# Editing a minibinder against a Streptomyces recombinase domain protein

The surface this binder covers is made of helices and neighbouring loops, with hydrophobic side chains among polar and charged ones. It belongs to a recombinase zinc beta ribbon domain-containing protein from Streptomyces.

The target sequence, possibly one domain of that protein: MTRDSRLAGYAITGQGRKAEILYVDGAPLMAHKPIIPAETWWELQDVLNGRSTVPRREKRSVPTLLAGLRILRCGVCGANMVGDVRSGKPYYRCHRPRGAVAGHGGLAVSQGVVDDIVARRVWMRLSALDPADPADSRLLTEASKRFTAQRDTSERKAELVAARTELEHVRAARHNLQTDREAGLYDDETGQVMYRESALRLRDQEAVVTARVADLEAAAENTVDIPAEWTEPGEDPIGPGSLWESWDLAERRAFLALFVDAVDIAKAAGRGLRANTEERVGIRWAGEDGDKV

The starting binder, a helical design of 79 residues: MTEEEIYETNRQNLAAVKGMNVAQLKIALEEALAKQKMLDDDPDNSEYMKQMRAITFILIILLAAFLYKEIRKEKRRNQ

Predicted complex (target, then binder):
Amino acid sequence: MTRDSRLAGYAITGQGRKAEILYVDGAPLMAHKPIIPAETWWELQDVLNGRSTVPRREKRSVPTLLAGLRILRCGVCGANMVGDVRSGKPYYRCHRPRGAVAGHGGLAVSQGVVDDIVARRVWMRLSALDPADPADSRLLTEASKRFTAQRDTSERKAELVAARTELEHVRAARHNLQTDREAGLYDDETGQVMYRESALRLRDQEAVVTARVADLEAAAENTVDIPAEWTEPGEDPIGPGSLWESWDLAERRAFLALFVDAVDIAKAAGRGLRANTEERVGIRWAGEDGDKV
Amino acid sequence: MTEEEIYETNRQNLAAVKGMNVAQLKIALEEALAKQKMLDDDPDNSEYMKQMRAITFILIILLAAFLYKEIRKEKRRNQ
């Protein structure tokens, strides 16, 4: 119910998970008066997606560098951006439509261009480091902690075992609740209410723990060795022959995770200014004051 | 090691790196990379060993950054 875009007054096509908001001239079509304000509905979707535990919720079928790290942010509304493909070209976009919140223009940016900009900035910052500079010292210190944590397999294993154990416990509780229901323990009116409340609570708990297990399993695969090829720096740190080019997606993600907390994508400066993507990208570095989050 | 000892070790590493030419930086970087691999293969996860891994990682980054700077300086002189 809370994911139904008709609560915000939108016209839709299709049903269930295939339901999509209809757009006319780049703006969402309104079918009726909103039951709740569209801004409130979109904020609710962000909360639900940030805590989503439903396995069948739409996932990106093609992994991305920045959106997959969950560090890519819309500079207008602050929501995480997602990957998309349009006419065979990969993009990052804010999932909120044009006009969903004040000042929101429906941001999109080329995936390849942004990935390259971010990677180049990280390599360039590393090549220009001054450890006497307090900001660079904080960056190095935080990156070293993250690097060590990527390799601390005993702590990661313990967290993963604990999360898997919790998942087994929740699944057992759901099974036992169902078995007790089938045995007639909840057949009166009070019992039916208690069953429903417990079933919903355990379903939501299982979804949360399942998502945490998946996150911990993915994190265990995201490591990068410090590269032997760093002894052979090229003119283009990400171009042909570079170490960056040789890495797979998981290695690139692990590297960026050492140094980058967030990437903000600003509104385009104006129509016809296609060369502005560099200016639209803002990096929040590891070790910066987290108050900006 | 304390955070102050880590910081002082990293200051000393910076001073040593600043004095190196391209050939010295390449050798030092290869040695630091080899040391990091040995530390990563060691199952000891004590706080001391975690700090040694962190110090060695920072040293690798410093060596790579200075190597890159020195290679660019050499390219400019040869133009």
């Amino acid at each position: 119910m809370t994911r139904d875009s008709r609560l915000a007054g939108y016209a839709i096509t299709g049903q269930g998970r295939k339901a999509e908001i209809l757009y006319v001239d780049g703006a969402p079509l309104m079918a009726h008066k909103p039951i709740i304000p569209a801004e409130t509905w979109w904020e609710l979707q962000d909360v639900l997606n940030g805590r989503s535990t439903v396995p069948r919720r739409e996932k990106r079928s093609v992994p991305t560098l920045l959106a997959g790290l969950r560090i890519l942010r819309c500079g207008v509304c602050g929501a995480n951006m997602v990957g998309d493909v349009r006419s065979g070209k990969p993009y990052y976009r804010c999932h909120r439509p044009r006009g969903a919140v004040a000042g929101h223009g429906g941001l999109a940016v080329s995936q390849g261009v942004v990935d390259d900009i971010v990677a180049r900035r990280v390599w360039m910052r590393l090549s220009a480091l001054d450890p006497a500079d307090p900001a660079d010292s904080r960056l190095l210190t935080e990156a070293s902690k993250r690097f060590t944590a990527q390799r601390d397999t005993s702590e990661r294993k313990a967290e993963l075992v604990a999360a898997r154990t919790e998942l087994e416990h929740v699944r057992a509780a759901r099974h036992n609740l169902q078995t007790d229901r089938e045995a007639g323990l909840y057949d009166d009116e009070t019992g039916q209410v208690m069953y429903r409340e417990s079933a919903l609570r355990l379903r939501d708990q299982e979804a949360v723990v399942t998502a945490r297990v998946a996150d911990l399993e993915a994190a265990a695969e995201n490591t990068v060795d410090i590269p032997a090829e760093w002894t052979e720096p090229g003119e283009d740190p990400i171009g042909p022959g570079s170490l960056w080019e040789s890495w797979d997606l998981a290695e690139r993600r692990a590297f960026l995770a050492l140094f980058v907390d967030a990437v903000d994508i600003a509104k385009a400066a104006g129509r016809g200014l296609r060369a502005n993507t560099e200016e639209r990208v803002g990096i929040r570095w590891a070790g910066e004051d987290g108050d900006k989050v | 090691m304390t955070e102050e000892e880590i910081y002082e070790t990293n200051r000393q590493n910076l001073a040593a790196v600043k004095g190196m030419n391209v050939a010295q930086l390449k050798i030092a970087l290869e040695e630091a990379l080899a040391k990091q691999k040995m530390l990563d293969d060691d199952p000891d996860n004590s706080e001391y060993m975690k700090q040694m891994r962190a110090i060695t990682f920072i040293l690798i980054i410093l060596l790579a950054a200075f190597l890159y700077k020195e290679i660019r300086k050499e390219k400019r002189r040869n133009q």

All structures and binding effects here are computed predictions, not measurements. Each mutant is built on and compared with the best design so far, called the template. Edits are always to the binder, and residues numbered above 100 are the target's.

1. What do p.Ala54Gly and p.Ala64Ile do to affinity for the target? Prediction: they raise it greatly. On binder helix 3, Gly54 trades alanine's packing on target Ser144 for a backbone hydrogen bond, while Ile64 offers target Trp230 a larger hydrophobic partner. The binder shifts, gaining helix 1 contacts with Thr141, Lys145 and Thr148 but losing others with Pro131, Ile226 and Trp230. Either edit could be responsible, and both enter the template.

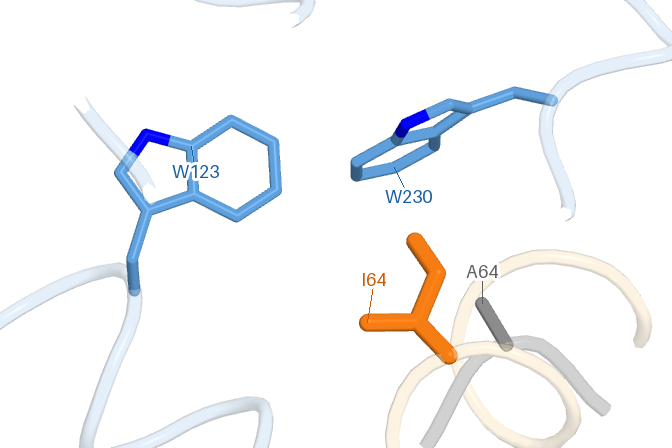
The p.Ala64Ile edit, with the old side chain in gray, the new in orange, and target Trp123 and Trp230 in blue. Dashes in these pictures mark polar contacts in a single prediction; the text goes by what most predictions agree on, which may be fewer bonds.

2. If the binder carried p.Leu62Met and p.Leu67Glu, would binding get stronger? Prediction: no, it would weaken sharply. Met62 keeps target Pro131 but loses Leu140, and Glu67 keeps Pro233 but loses Thr231. Thinner packing and a charge beside a nonpolar proline are both plausible costs.

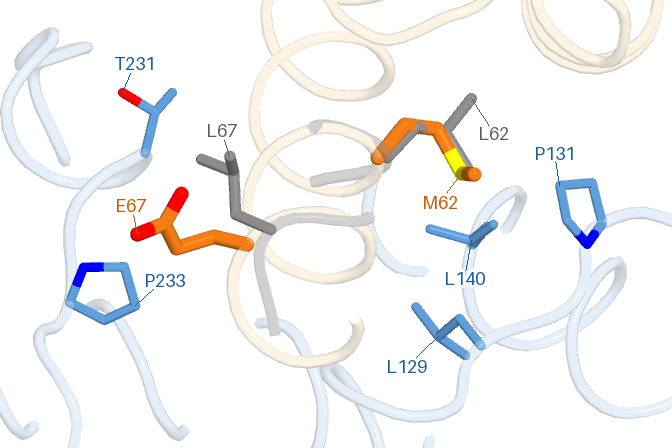
The p.Leu62Met and p.Leu67Glu edits with target Pro131, Leu140, Thr231 and Pro233.

3. Would you keep or drop the mutant with p.Asn10Arg and p.Tyr68Trp? Prediction: drop it; binding suffers badly. In the template, Asn10 hydrogen-bonds to target Ser144, while Tyr68 rests against Ser127 and Pro233 and bonds to the Gly234 backbone. Both replacements are bulkier, and tryptophan lacks tyrosine's hydroxyl, but the mutant cannot be placed reliably, so the cause is uncertain.

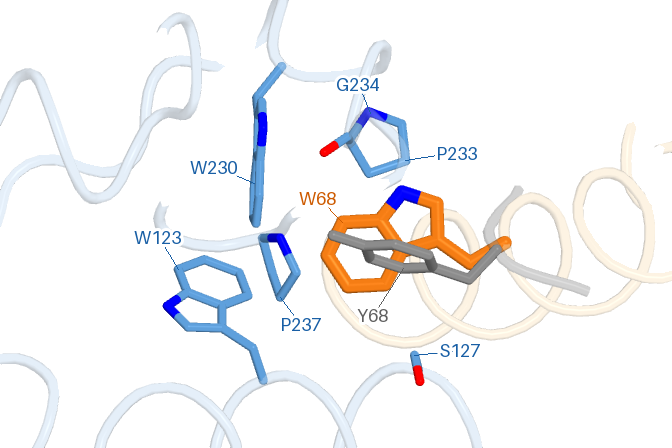
The p.Tyr68Trp edit laid onto the template's pose, with target Ser127, Pro233 and Gly234.

4. How do p.Leu33Glu and p.Arg53Met affect affinity? Prediction: they lower it greatly. Binder Leu33 touches target Ala228, and Arg53 lies against Phe147 and Arg151, bonding to the Phe147 backbone. The mutant's position is unresolved. Methionine's side chain cannot donate that bond, and glutamate may be costly to bury.

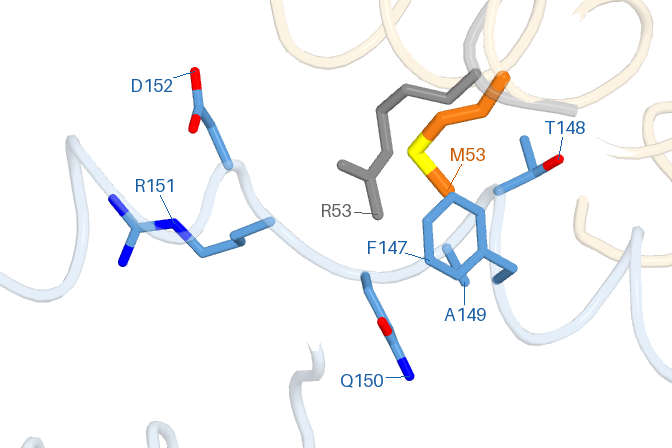
The p.Arg53Met edit overlaid on the template's pose, with target Phe147 and Arg151.

5. Would p.Tyr7Glu and p.Arg53Gln strengthen binding? Prediction: no, it would be much weaker. Glu7 forms a salt bridge with target Lys145 in place of tyrosine's packing on Thr141, Glu142 and Lys145. Gln53 loses the bond to Phe147 and only grazes that area. The salt bridge and new helix 3 contacts apparently fail to repay these losses.

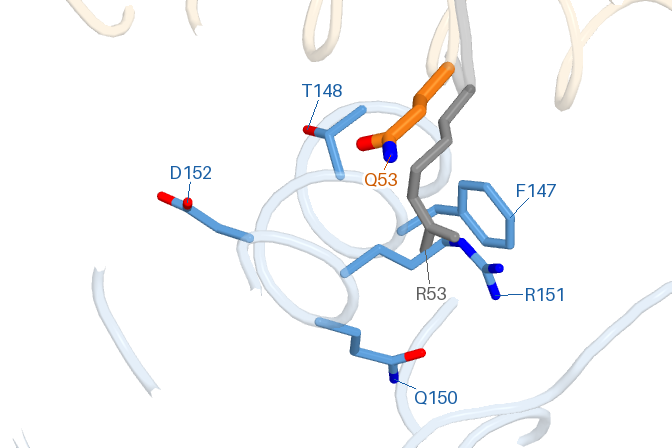
The p.Arg53Gln edit beside target Phe147, Thr148 and Arg151.

6. Is the mutant with p.Asn10Leu and p.Ile71Lys one to keep? Prediction: drop it; binding falls steeply. Leucine cannot reproduce asparagine's side-chain hydrogen bonding at target Ser144, and lysine brings a charge where Ile71 meets Pro233. No dependable arrangement emerges, and this pair alone cannot assign the blame.

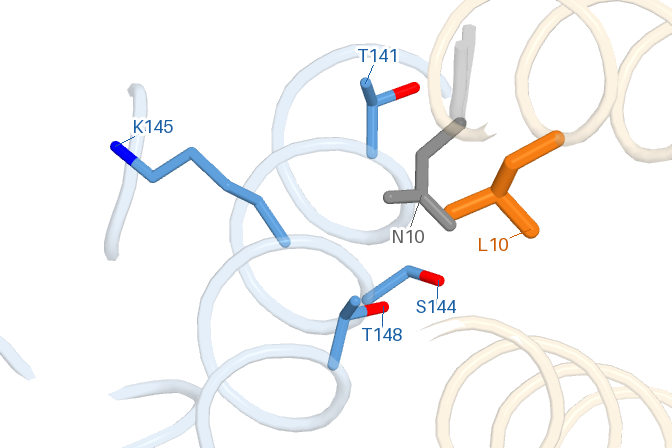
The p.Asn10Leu edit laid onto the template's pose, with target Thr141, Ser144 and Lys145.

7. What happens to affinity with p.Phe57Leu and p.Lys69Leu? Prediction: it drops a long way. Binder Phe57 sits in a largely hydrophobic patch that includes target Leu140, Phe147, Ile226, Leu258 and Phe259, whereas Lys69 only brushes Ser127 and Leu129. Losing the large ring is the likelier cause, though the mutant has no trustworthy pose to support this.

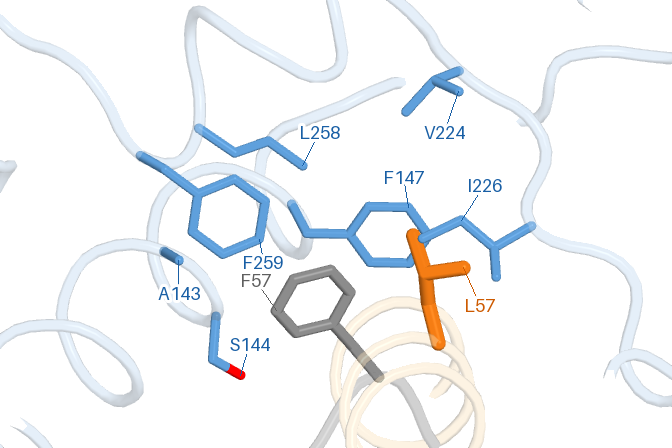
The p.Phe57Leu edit overlaid on the template's pose, with target Phe147, Ile226, Leu258 and Phe259.

8. If the binder carried p.Gln51Phe and p.Leu62Trp, would it hold more tightly? Prediction: no, far less tightly. Binder Gln51 has no lasting target contact, while Leu62 lies against Pro131 and Leu140. Tryptophan may be too large there, but where this mutant would sit is unclear.

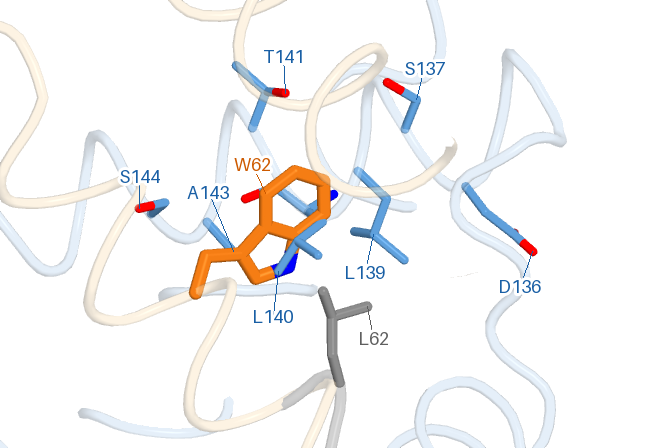
The p.Leu62Trp edit laid onto the template's pose, with target Ser137, Leu140 and Thr141.

9. Would you keep or drop p.Tyr7Glu with p.Thr56Val? Prediction: drop them; binding suffers greatly. Binder position 56 makes no stable contact before or after. Glu7 gives up tyrosine's packing, the binder moves, and its Glu3 and Ile6 lose target Lys145. With mutant 5, this suggests that Tyr7 helps seat helix 1, although neither mutant isolates it.

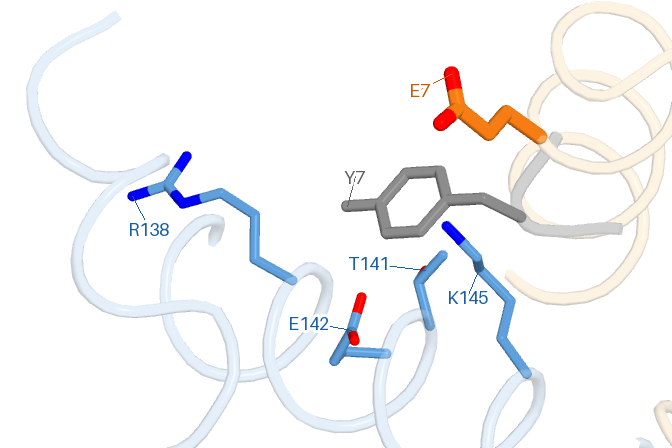
The p.Tyr7Glu edit with target Thr141, Glu142 and Lys145.

10. What do p.Asn10Leu and p.Gln36Met do to affinity? Prediction: they raise it greatly. Leu10 exchanges the hydrogen bond to target Ser144 for packing on Leu140 and Thr141. On helix 2, Met36 reaches Phe147, where glutamine had no steady partner. The pose shifts, bringing binder Tyr7 to Ser137 and Arg138, and Arg11 to Pro131. Better coverage of nonpolar surface plausibly explains the gain. Leu10 also appears in mutant 6, so the accompanying edit matters. Both edits join the template.

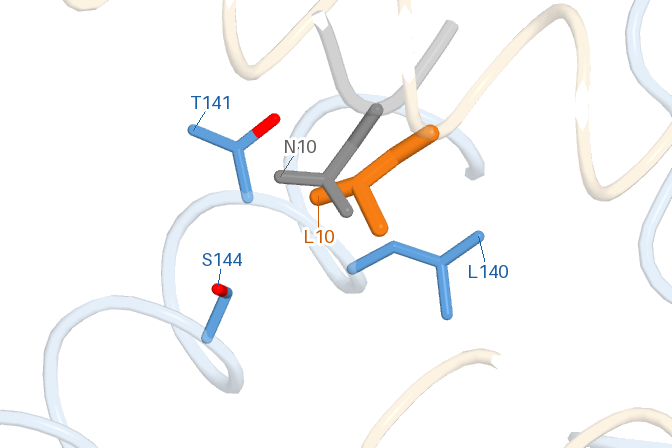
The p.Asn10Leu edit, with the old binder laid onto the new pose beside target Leu140, Thr141 and Ser144.

11. Would binding get stronger with p.Leu33Gln and p.Phe66Tyr? Prediction: no, it would stay about the same. Gln33 retains little of leucine's contact with target Ile226. Tyr66 still leans on Ser127 and adds hydrogen bonds to the Ser127 and Leu129 backbone. The effects may cancel or both be small, and the template stands.

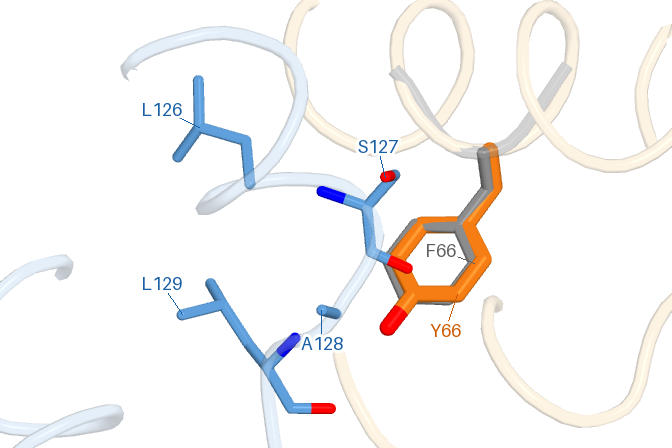
The p.Phe66Tyr edit beside target Ser127 and Leu129.

12. Should p.Glu3Ser and p.Leu29Phe be kept or dropped? Prediction: either way; binding hardly shifts. Ser3 hydrogen-bonds to target Lys145, replacing a salt bridge and giving up Thr141. Phe29 meets Trp230 as leucine does. Similar partners probably explain the similar result, and neither edit is carried forward.

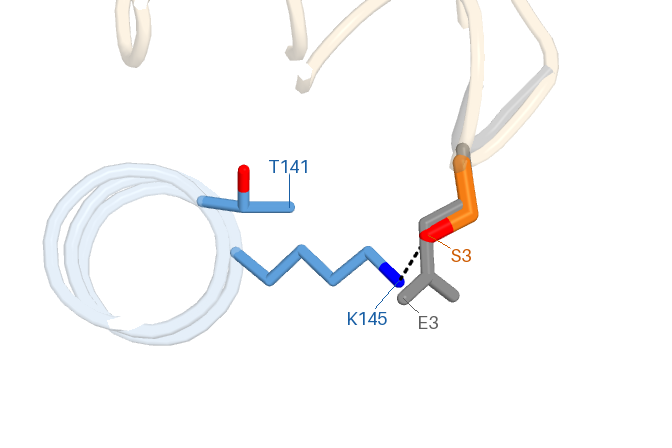
The p.Glu3Ser edit with target Thr141 and Lys145.

13. How does affinity respond to p.Lys18Met and p.Lys37Met? Prediction: it holds steady. Met18 swaps a salt bridge with target Asp130 for packing on Pro131, seemingly an even trade. Binder position 37 has no persistent contact in either form. The template is unchanged.

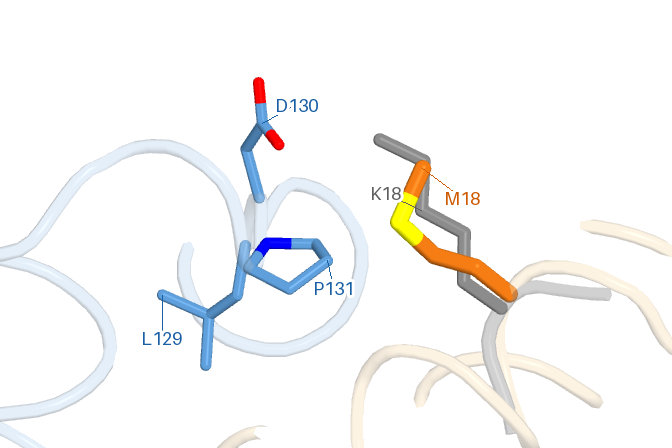
The p.Lys18Met edit with target Leu129, Asp130 and Pro131.

14. If the binder carried p.Ala15Lys and p.Lys50Arg, would binding improve? Prediction: no, it would remain much the same. Lys15 touches target Pro131 as alanine does. Arg50 keeps the backbone hydrogen bond to Thr148 but loses the salt bridge with Asp152, which may therefore contribute little. Neither edit is adopted.

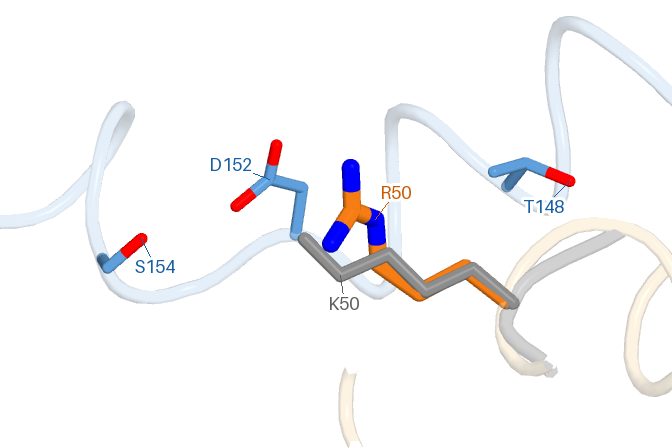
The p.Lys50Arg edit beside target Thr148 and Asp152.

15. Would you keep or drop p.Leu10Tyr with p.Leu14Thr? Prediction: either way; binding is about level. Tyr10 retains target Leu140 and Thr141 and adds a hydrogen bond to Ser144. The smaller Thr14 keeps Leu129 and Pro131 but loses Asp130 and Leu140. Gains may offset losses, and the template stays.

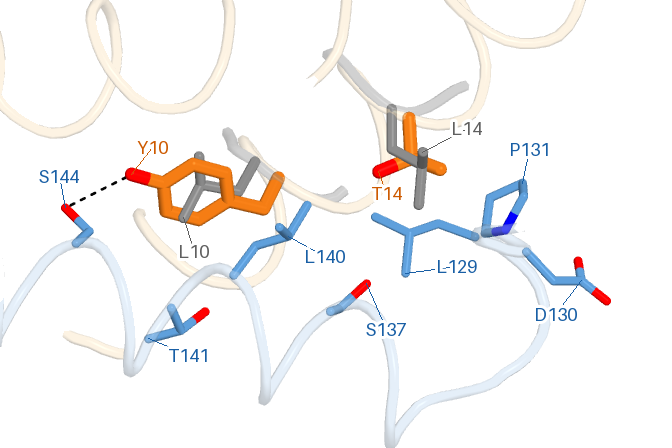
The p.Leu10Tyr and p.Leu14Thr edits with target Leu129, Pro131, Leu140 and Ser144.

The best design overall is mutant 10, predicted to bind far better than the start. It carries p.Asn10Leu, p.Gln36Met, p.Ala54Gly and p.Ala64Ile.

Its sequence: MTEEEIYETLRQNLAAVKGMNVAQLKIALEEALAKMKMLDDDPDNSEYMKQMRGITFILIILLIAFLYKEIRKEKRRNQ

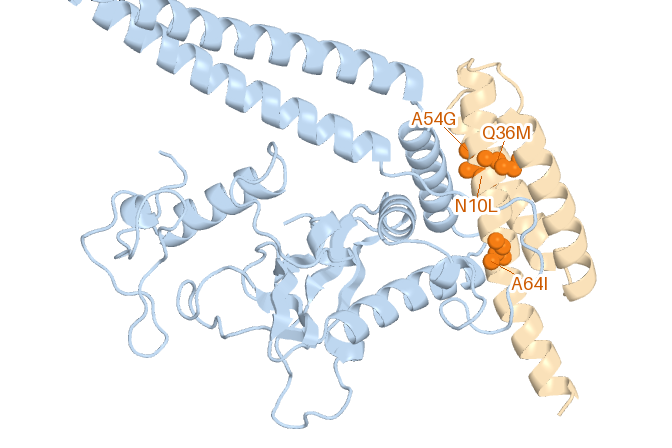
The final complex, with the target in pale blue, the binder in pale orange, and side chains that differ from the start as orange spheres.

So what does this target want? The predictions favor a broad hydrophobic face centred on binder helix 3. Aromatic Phe57 meets target Phe147, Ile226 and Leu258, while Ile58 and Leu62 cover Leu140. Ile61 and Ile64 lie against Trp123 and Ile226, with Ile64 also reaching Trp230, and Leu67, Tyr68 and Ile71 gather around Pro233. From the other helices, the favored side chains are an aromatic at 7, leucine or possibly tyrosine at 10, and methionine at 36. Gly54 is favored together with Ile64, though their separate contributions are unknown.

The predictions tolerate the replacements tried at binder positions 3, 18 and 50, even when salt bridges disappear. They disfavor mutants that shrink Phe57, replace Leu62 or Tyr68, or put charge at 7, 10, 33, 67 or 71, and in the earlier pose, those that replace Arg53. Because edits always come in pairs here, each of these cautions is an inference.